# Reviewing a minibinder for an atypical Rib domain-containing protein

The starting design is a helical minibinder of 72 residues that rests its second and third helices against strands and loops of the target, an atypical Rib domain-containing protein from Lactobacillaceae. All structures and binding outcomes here come from computation, not measurement.

Target sequence: MVRPENDTDKTTPSVPETKVPVTDPSNLTEDEKDQVKTNVTDTNKDTLPSGSQVTVGDDGTTTVTYPDGSKDTIPGSDLVRQSTDADKTTPSVPETKVPVADPSHLTDSEKDQVKTNVTDANKDNLPSGSQITVGNDGTTTVAYPDGSKDTVPGDKVVEGKSDADNNEPKVPATR

Starting design: SSPRDIMLAMIDIFIKNNDLDKDDKARLEDFKEVFEEFFDDDDEEDLEFYMDLFMSFVKFAMEVLAKKKKKQ

In silico complex, binder last:
Amino acid sequence: MVRPENDTDKTTPSVPETKVPVTDPSNLTEDEKDQVKTNVTDTNKDTLPSGSQVTVGDDGTTTVTYPDGSKDTIPGSDLVRQSTDADKTTPSVPETKVPVADPSHLTDSEKDQVKTNVTDANKDNLPSGSQITVGNDGTTTVAYPDGSKDTVPGDKVVEGKSDADNNEPKVPATR
Amino acid sequence: SSPRDIMLAMIDIFIKNNDLDKDDKARLEDFKEVFEEFFDDDDEEDLEFYMDLFMSFVKFAMEVLAKKKKKQ
Repeated sequence: MVRPENDTDKTTPSVPETKVPVTDPSNLTEDEKDQVKTNVTDTNKDTLPSGSQVTVGDDGTTTVTYPDGSKDTIPGSDLVRQSTDADKTTPSVPETKVPVADPSHLTDSEKDQVKTNVTDANKDNLPSGSQITVGNDGTTTVAYPDGSKDTVPGDKVVEGKSDADNNEPKVPATR
Repeated sequence: SSPRDIMLAMIDIFIKNNDLDKDDKARLEDFKEVFEEFFDDDDEEDLEFYMDLFMSFVKFAMEVLAKKKKKQ
């Protein structure tokens, strides 16, 4: 007997937009599996029939089993990614902001002071080999050896020196 | 071309020539931004970090290629 297609063949589970960061994509922990299950279930909450089961394998490959016994799978590579140093690290913001003349265009001396402050606030908080750089607007990048990064917004690390800087008109170079 | 410009071009070529998912592309864009910000033409004192970063990029690129091979 040839079975006609069923509704599950036409209903593909939606893949969550965000992958779960995991330590080992070939061997998920129970907590990581629970997070994958939660993400798949939440993404499909309006379309999964009552009684559907969501099962997550060791490599993140996820099986949706419907009440009629039919199944769909989502590859683990669509659901998990290897965690980065940035996932594991939250840079500390210095307690003290650097007073600067122009918060949109720091001098090299002002950048050096911001770098020192961020370095001191994080001396025991960053992976070995992390590097810090400060952009023209004070935005501070913490780069990790694995090529991932975090940023600290400039307004968290610098402040204008006076109201006179805020009250002076900034005229665009129009000529 | 400077070594910095060559490295940035290599990353760009890898991104352009491979079919990357969103997370792999974001990771490679982060590599590119870190190379761009940390390679100062006047300050080469951080050679160890640069080499570590390059080796991490190579390792990641090889993992991306191996993942594509498994899907074939």

On the binder, Asp21 and Asp23 meet target Lys19, and Arg27 hydrogen-bonds to the backbone of target Asp146. Further along helix 2, Asp30, Glu33 and Val34 gather around target Lys149, while Phe38, in the next loop, lies over the target strands near Thr133 and Ala143. From helix 3, Phe49 and Ser56 reach target Pro145.

Each step changes the binder and is compared with the parent sequence, the best design up to that point.

## Step 1: D21H + F31L + E37N

In the model, D21H + F31L + E37N appears to compromise binding. The parent's Asp21 forms a salt bridge with target Lys19, Phe31 covers target Asp146 and Gly147, and Glu37 rests on target Thr133. The variant has no reliable placement. Losing a charge pair and an aromatic face could both matter, but the changes cannot be separated. The parent stays.

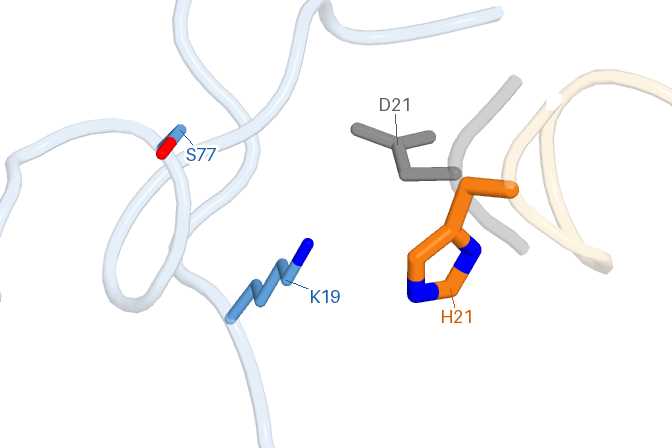
D21H near target Lys19 and Ser77, with the old side chain gray, the new one orange and target residues blue. In every panel, a dashed line is a polar contact in that particular model; the text counts only contacts that most of the models share.

## Step 2: D23G + R27F + K71R

The binder is changed by D23G + R27F + K71R, and severe impairment of binding is predicted. Asp23 normally sits against target Lys19 and Arg81, Arg27 against target Thr84 and Asp146, and Lys71 only grazes target Ser77 and Asp78. The variant finds no dependable pose and is dropped. Glycine removes an acid from a basic patch and phenylalanine cannot supply arginine's side-chain hydrogen bond, so either may contribute.

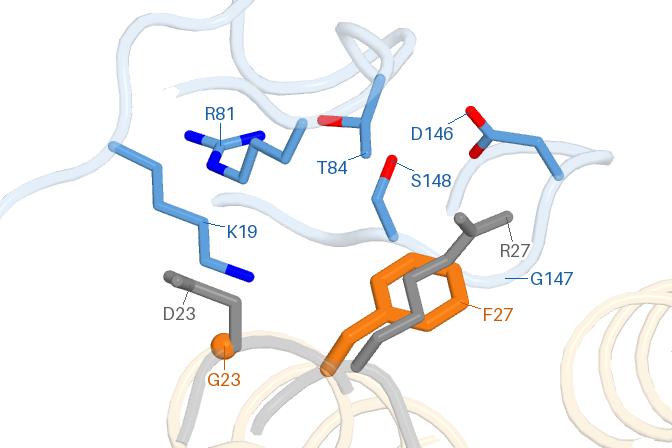
R27F and D23G laid onto the earlier pose, near target Lys19, Arg81, Thr84 and Asp146.

## Step 3: E33K + E37P

The expectation is that E33K + E37P greatly weakens binding. Glu33 makes a salt bridge with target Lys149, which lysine would turn into a meeting of like charges. Proline, replacing the glutamate on target Thr133, may also distort the end of helix 2. The model cannot place this variant with confidence, and the parent remains.

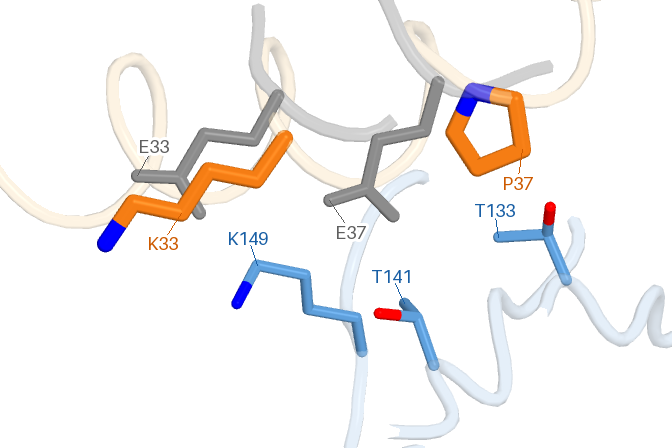
E33K and E37P laid onto the earlier pose, beside target Thr133, Thr141 and Lys149.

## Step 4: K22P + D46N + L53A

Should K22P + D46N + L53A be made, recognition of the target is predicted to deteriorate sharply. Lys22 has no consistent target contact, Asp46 brushes target Gln131, and Leu53 lightly meets target Tyr144, Pro145 and Gly147. Such slight contacts hardly explain why the pose becomes uncertain. Proline in helix 2 or a smaller residue in helix 3 might unsettle the binder itself. The set is discarded.

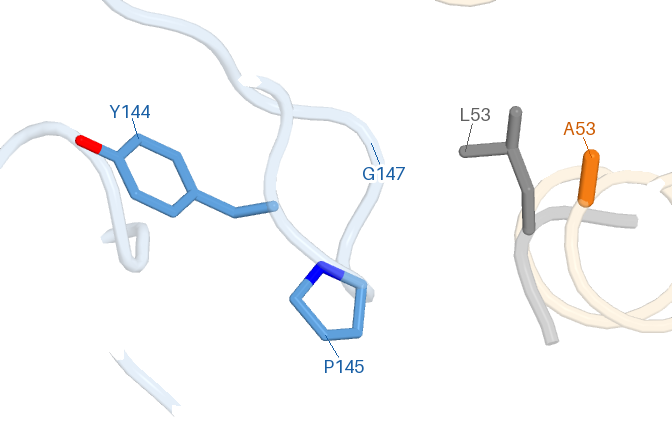
L53A laid onto the earlier pose, next to target Tyr144, Pro145 and Gly147.

## Step 5: D46N

According to the prediction, the D46N variant binds better than the parent sequence. Both aspartate and asparagine only skim target Gln131 from helix 3, so contacts do not explain the gain. Removing a charge from an acidic stretch of the binder may help. D46N is carried forward, and its result points to K22P, L53A or both as the trouble in step 4.

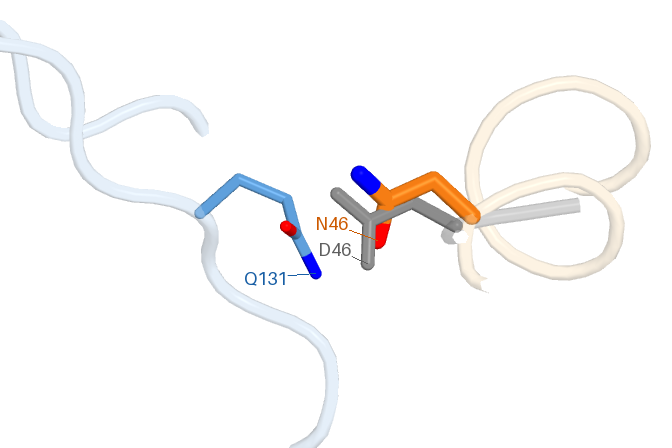
D46N beside target Gln131.

## Step 6: F38L + F49S

F38L + F49S likely makes a far looser binder, by the model's estimate. In this parent, Phe38 spans target Gln131, Ile132, Thr133, Thr141 and Ala143, while Phe49 lies on target Gln131 and Pro145. Removing both rings presumably strips away much of the nonpolar contact, and no convincing pose remains. Neither change is kept.

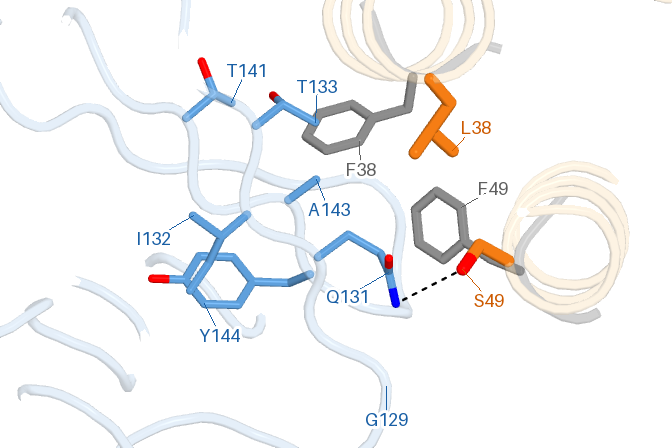
F38L and F49S near target Gln131, Thr133, Ala143 and Tyr144.

## Step 7: F38I + K67E

As computed, F38I + K67E appears to compromise binding badly. Isoleucine may not cover the strand surface that Phe38 occupies in this parent. Lys67, late in helix 3, touches target Ser77 and lies near the like charge of target Lys19, so glutamate seems chemically reasonable there. With no trustworthy pose, neither change can be singled out. The parent stands.

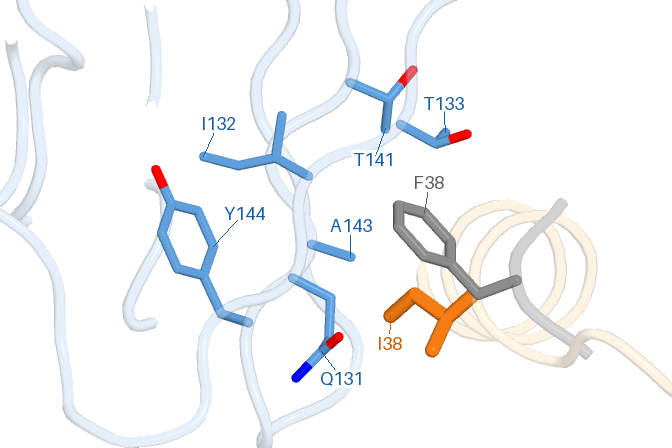
F38I laid onto the earlier pose, over target Gln131, Thr133, Thr141 and Ala143.

## Step 8: K67H

The binder is changed by K67H, and what follows in the prediction is impaired binding. Histidine still touches target Ser77, and the like-charge approach to target Lys19 disappears. The contacts do not account for the loss, but removing that positive charge is evidently not enough. Lys67 stays.

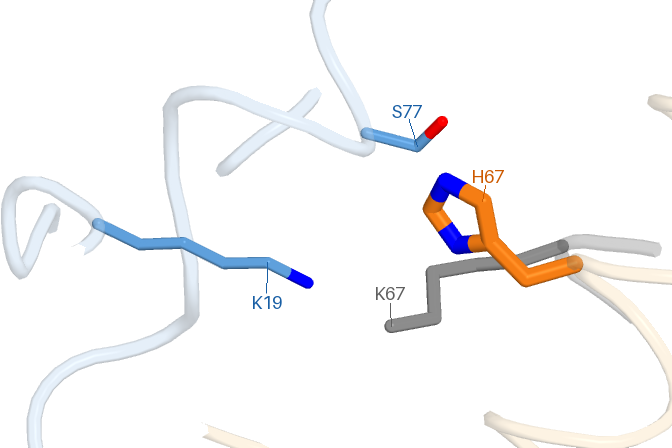
K67H with target Lys19 and Ser77.

## Step 9: D23Q

The model's verdict is that D23Q weakens binding drastically. Asp23 nestles against target Lys19 and Arg81 and, in this parent, hydrogen-bonds to the Lys19 backbone. The longer, neutral glutamine leaves the binder without a secure placement. Together with the glycine in step 2, this suggests that the basic patch favors a short acid. Asp23 is retained.

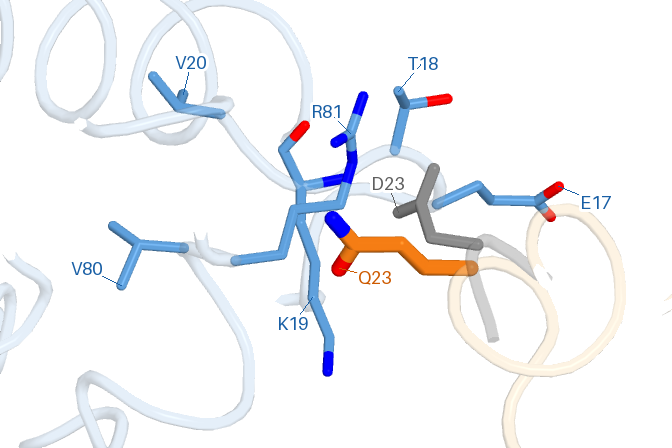
D23Q laid onto the earlier pose, near target Glu17, Thr18, Lys19 and Arg81.

## Step 10: F38W

Should F38W be made, recognition is expected to deteriorate steeply. Tryptophan keeps aromatic character over the target strands around Thr133 and Ala143, yet no well-defined pose emerges. With leucine and isoleucine also in losing variants, this parent seems sensitive to shape at position 38, though only tryptophan is tested alone. Phe38 stays.

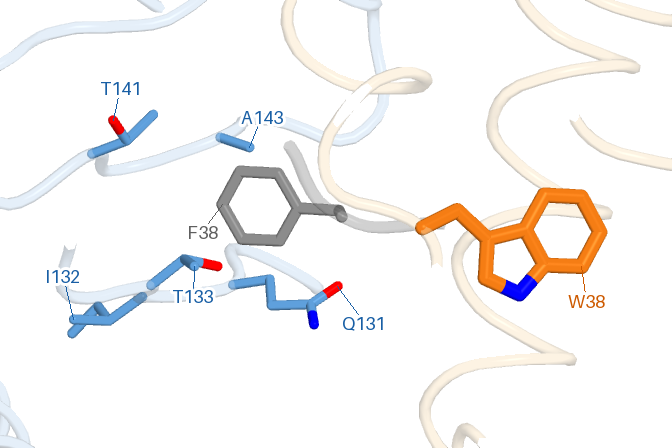
F38W with target Gln131, Ile132, Thr133, Thr141 and Ala143.

## Step 11: V34I + E37M

According to the prediction, the V34I + E37M variant binds better than the parent sequence. Ile34 keeps valine's contacts with target Ala143 and Lys149 and adds target Gly147 and Ser148. Met37 stays on target Thr133 and trades glutamate's hydrogen bond to target Thr141 for packing against it. Binder Asp30 also gains a salt bridge with target Lys149.

Fuller nonpolar coverage probably suits these small alanine and threonine side chains, although the credit belongs to the pair. Both changes go forward.

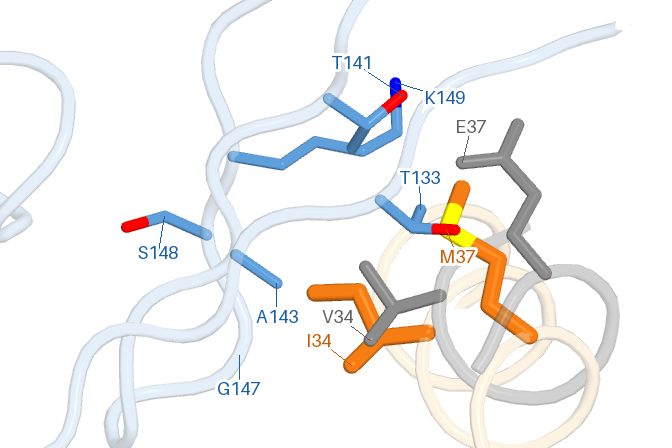
V34I and E37M against target Thr133, Thr141, Ala143 and Lys149.

## Step 12: D41L + Y50F + D52E

D41L + Y50F + D52E likely makes a tighter binder, going by the model. Positions 41, in a loop, and 50, in helix 3, make no lasting target contact before or after. The longer Glu52 settles against target Pro145, which aspartate only grazes. That reach may help, as may effects within the binder. The gain comes despite binder Asp23 losing its hydrogen bond to the target Lys19 backbone, so that bond seems dispensable. All three changes are kept.

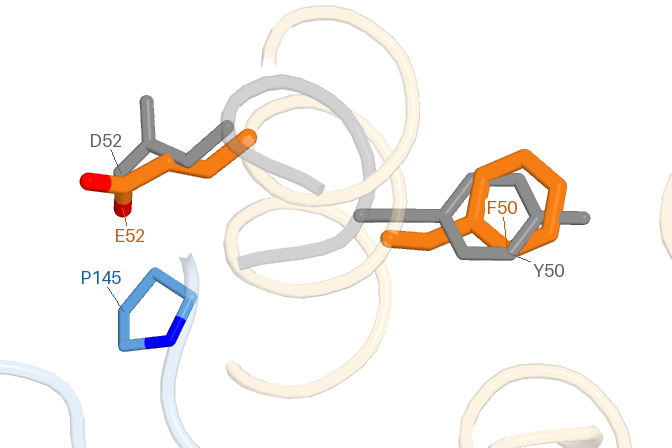
D52E and Y50F, with target Pro145.

## Step 13: K25R + E29Q

In the calculation, K25R + E29Q appears to be about neutral for binding. Both positions lie in helix 2 without a regular target partner in either version, which fits the indifferent result. The parent is unchanged.

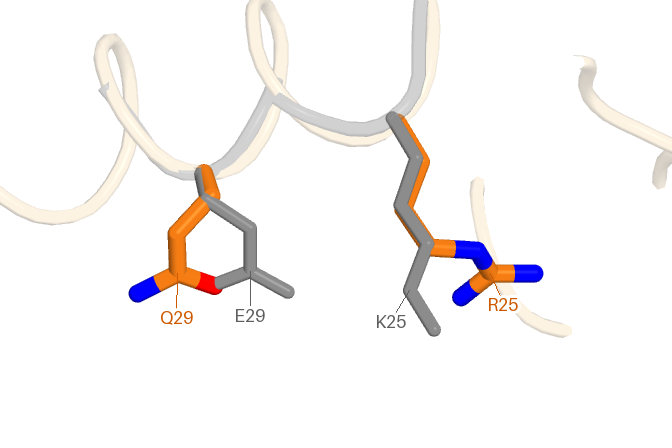
K25R and E29Q, with no target residue close enough to be drawn.

## Step 14: M37E + F38Y

The binder is changed by M37E + F38Y, and the computed consequence is impaired binding. Glu37 keeps target Thr133 but gives up methionine's contact with target Thr141. Phe38 by now touches only target Gln131; tyrosine preserves that and adds a hydrogen bond to target Thr133. The new bond does not rescue the pair, perhaps because this surface prefers nonpolar cover. The parent stays.

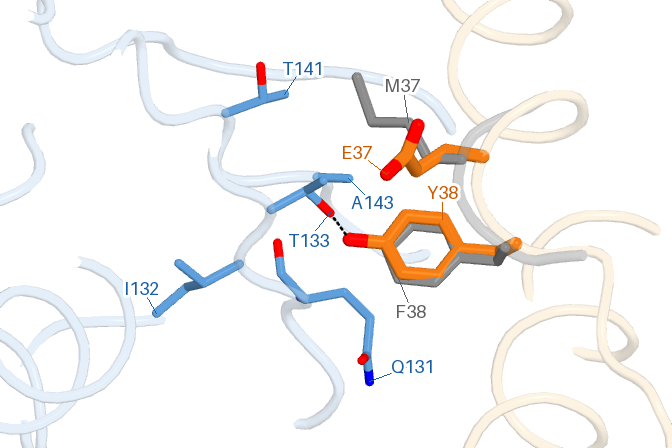
F38Y and M37E near target Gln131, Thr133 and Thr141.

## Step 15: F38I + K67E + K69A

The prediction is that F38I + K67E + K69A strengthens binding. Ile38 gives up the remaining contact with target Gln131, Glu67 adds a hydrogen bond to its contact with target Ser77, and position 69 has no stable target contact either way. All three are carried forward.

F38I + K67E is the pair that fares so poorly in step 7. Phe38 has a much smaller role now, possibly because Ile34 and Met37 cover the strands, which may make it cheaper to replace. K69A and the other intervening changes also differ, so that explanation is unproven.

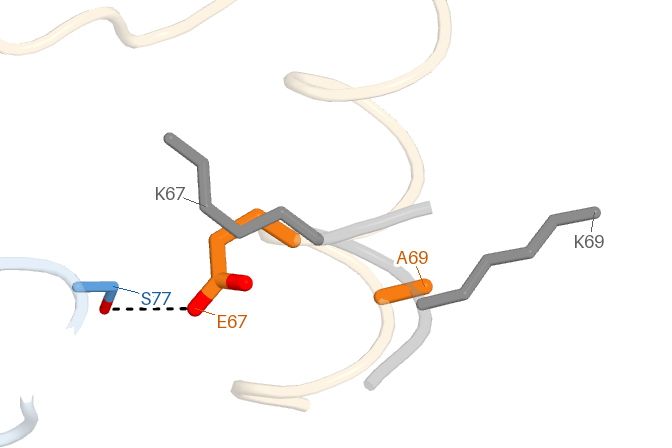
K67E and K69A, with target Ser77.

## Step 16: L8I + D12E + S56N

Should L8I + D12E + S56N be made, recognition is predicted to continue essentially unaltered. Positions 8 and 12 in helix 1 do not steadily engage the target. Asn56 reproduces serine's hydrogen bond to the target Pro145 backbone and its contact with target Asp146. Binder Asp23 gains a salt bridge with target Arg81, without a net benefit. The parent is kept.

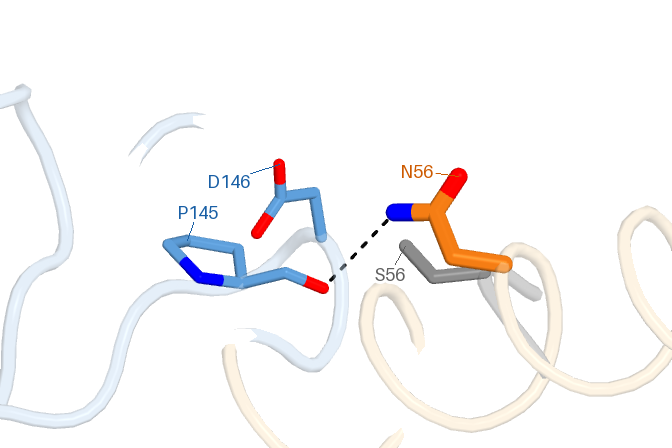
S56N beside target Pro145 and Asp146.

## The final design and what the target favors

The best design, from step 15, carries V34I + E37M + F38I + D41L + D46N + Y50F + D52E + K67E + K69A. It is predicted to bind far better than the start, with a confidently modelled interface.

Final design: SSPRDIMLAMIDIFIKNNDLDKDDKARLEDFKEIFEMIFDLDDEENLEFFMELFMSFVKFAMEVLAEKAKKQ

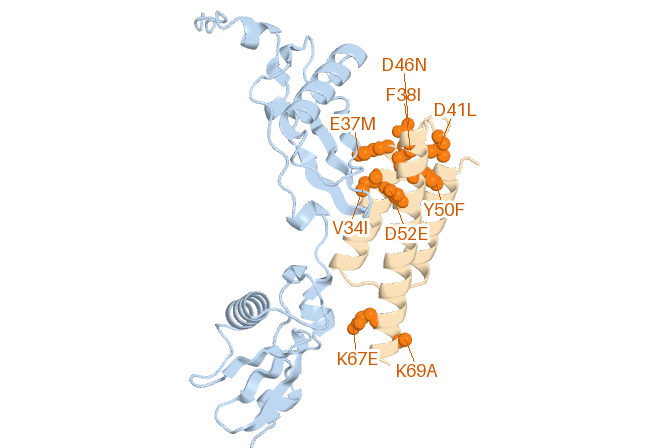
The final complex, with the target pale blue, the binder pale orange and side chains that differ from the start as orange spheres.

The predictions favor acids facing the target's lysines: binder Asp21 and Asp23 at Lys19, and binder Asp30 and Glu33 at Lys149. Nonpolar side chains suit the strands and adjoining turn, with binder Phe31 on target Asp146 and Gly147, Ile34 on target Ala143, Met37 on target Thr133 and Thr141, and Phe49 around target Gln131, Tyr144 and Pro145.

Hydrogen-bond donors at binder positions 27 and 56 hold the target backbone at Asp146 and Pro145, with arginine at the first and serine or asparagine at the second. Binder Glu52 lies on target Pro145. At the far end, binder Glu67 and Lys71 hydrogen-bond to target Ser77, and Lys71 pairs with target Asp78. Asparagine is favored over aspartate at binder position 46.

The clearest single changes to avoid are D23Q, K67H and, while Phe38 covers the strands, F38W. Combined changes also warn against proline in helix 2, positive charge opposite target Lys149, and removing both Phe38 and Phe49. Position 38 appears to depend on the surrounding sequence, so a change there is worth reassessing once its neighbors differ.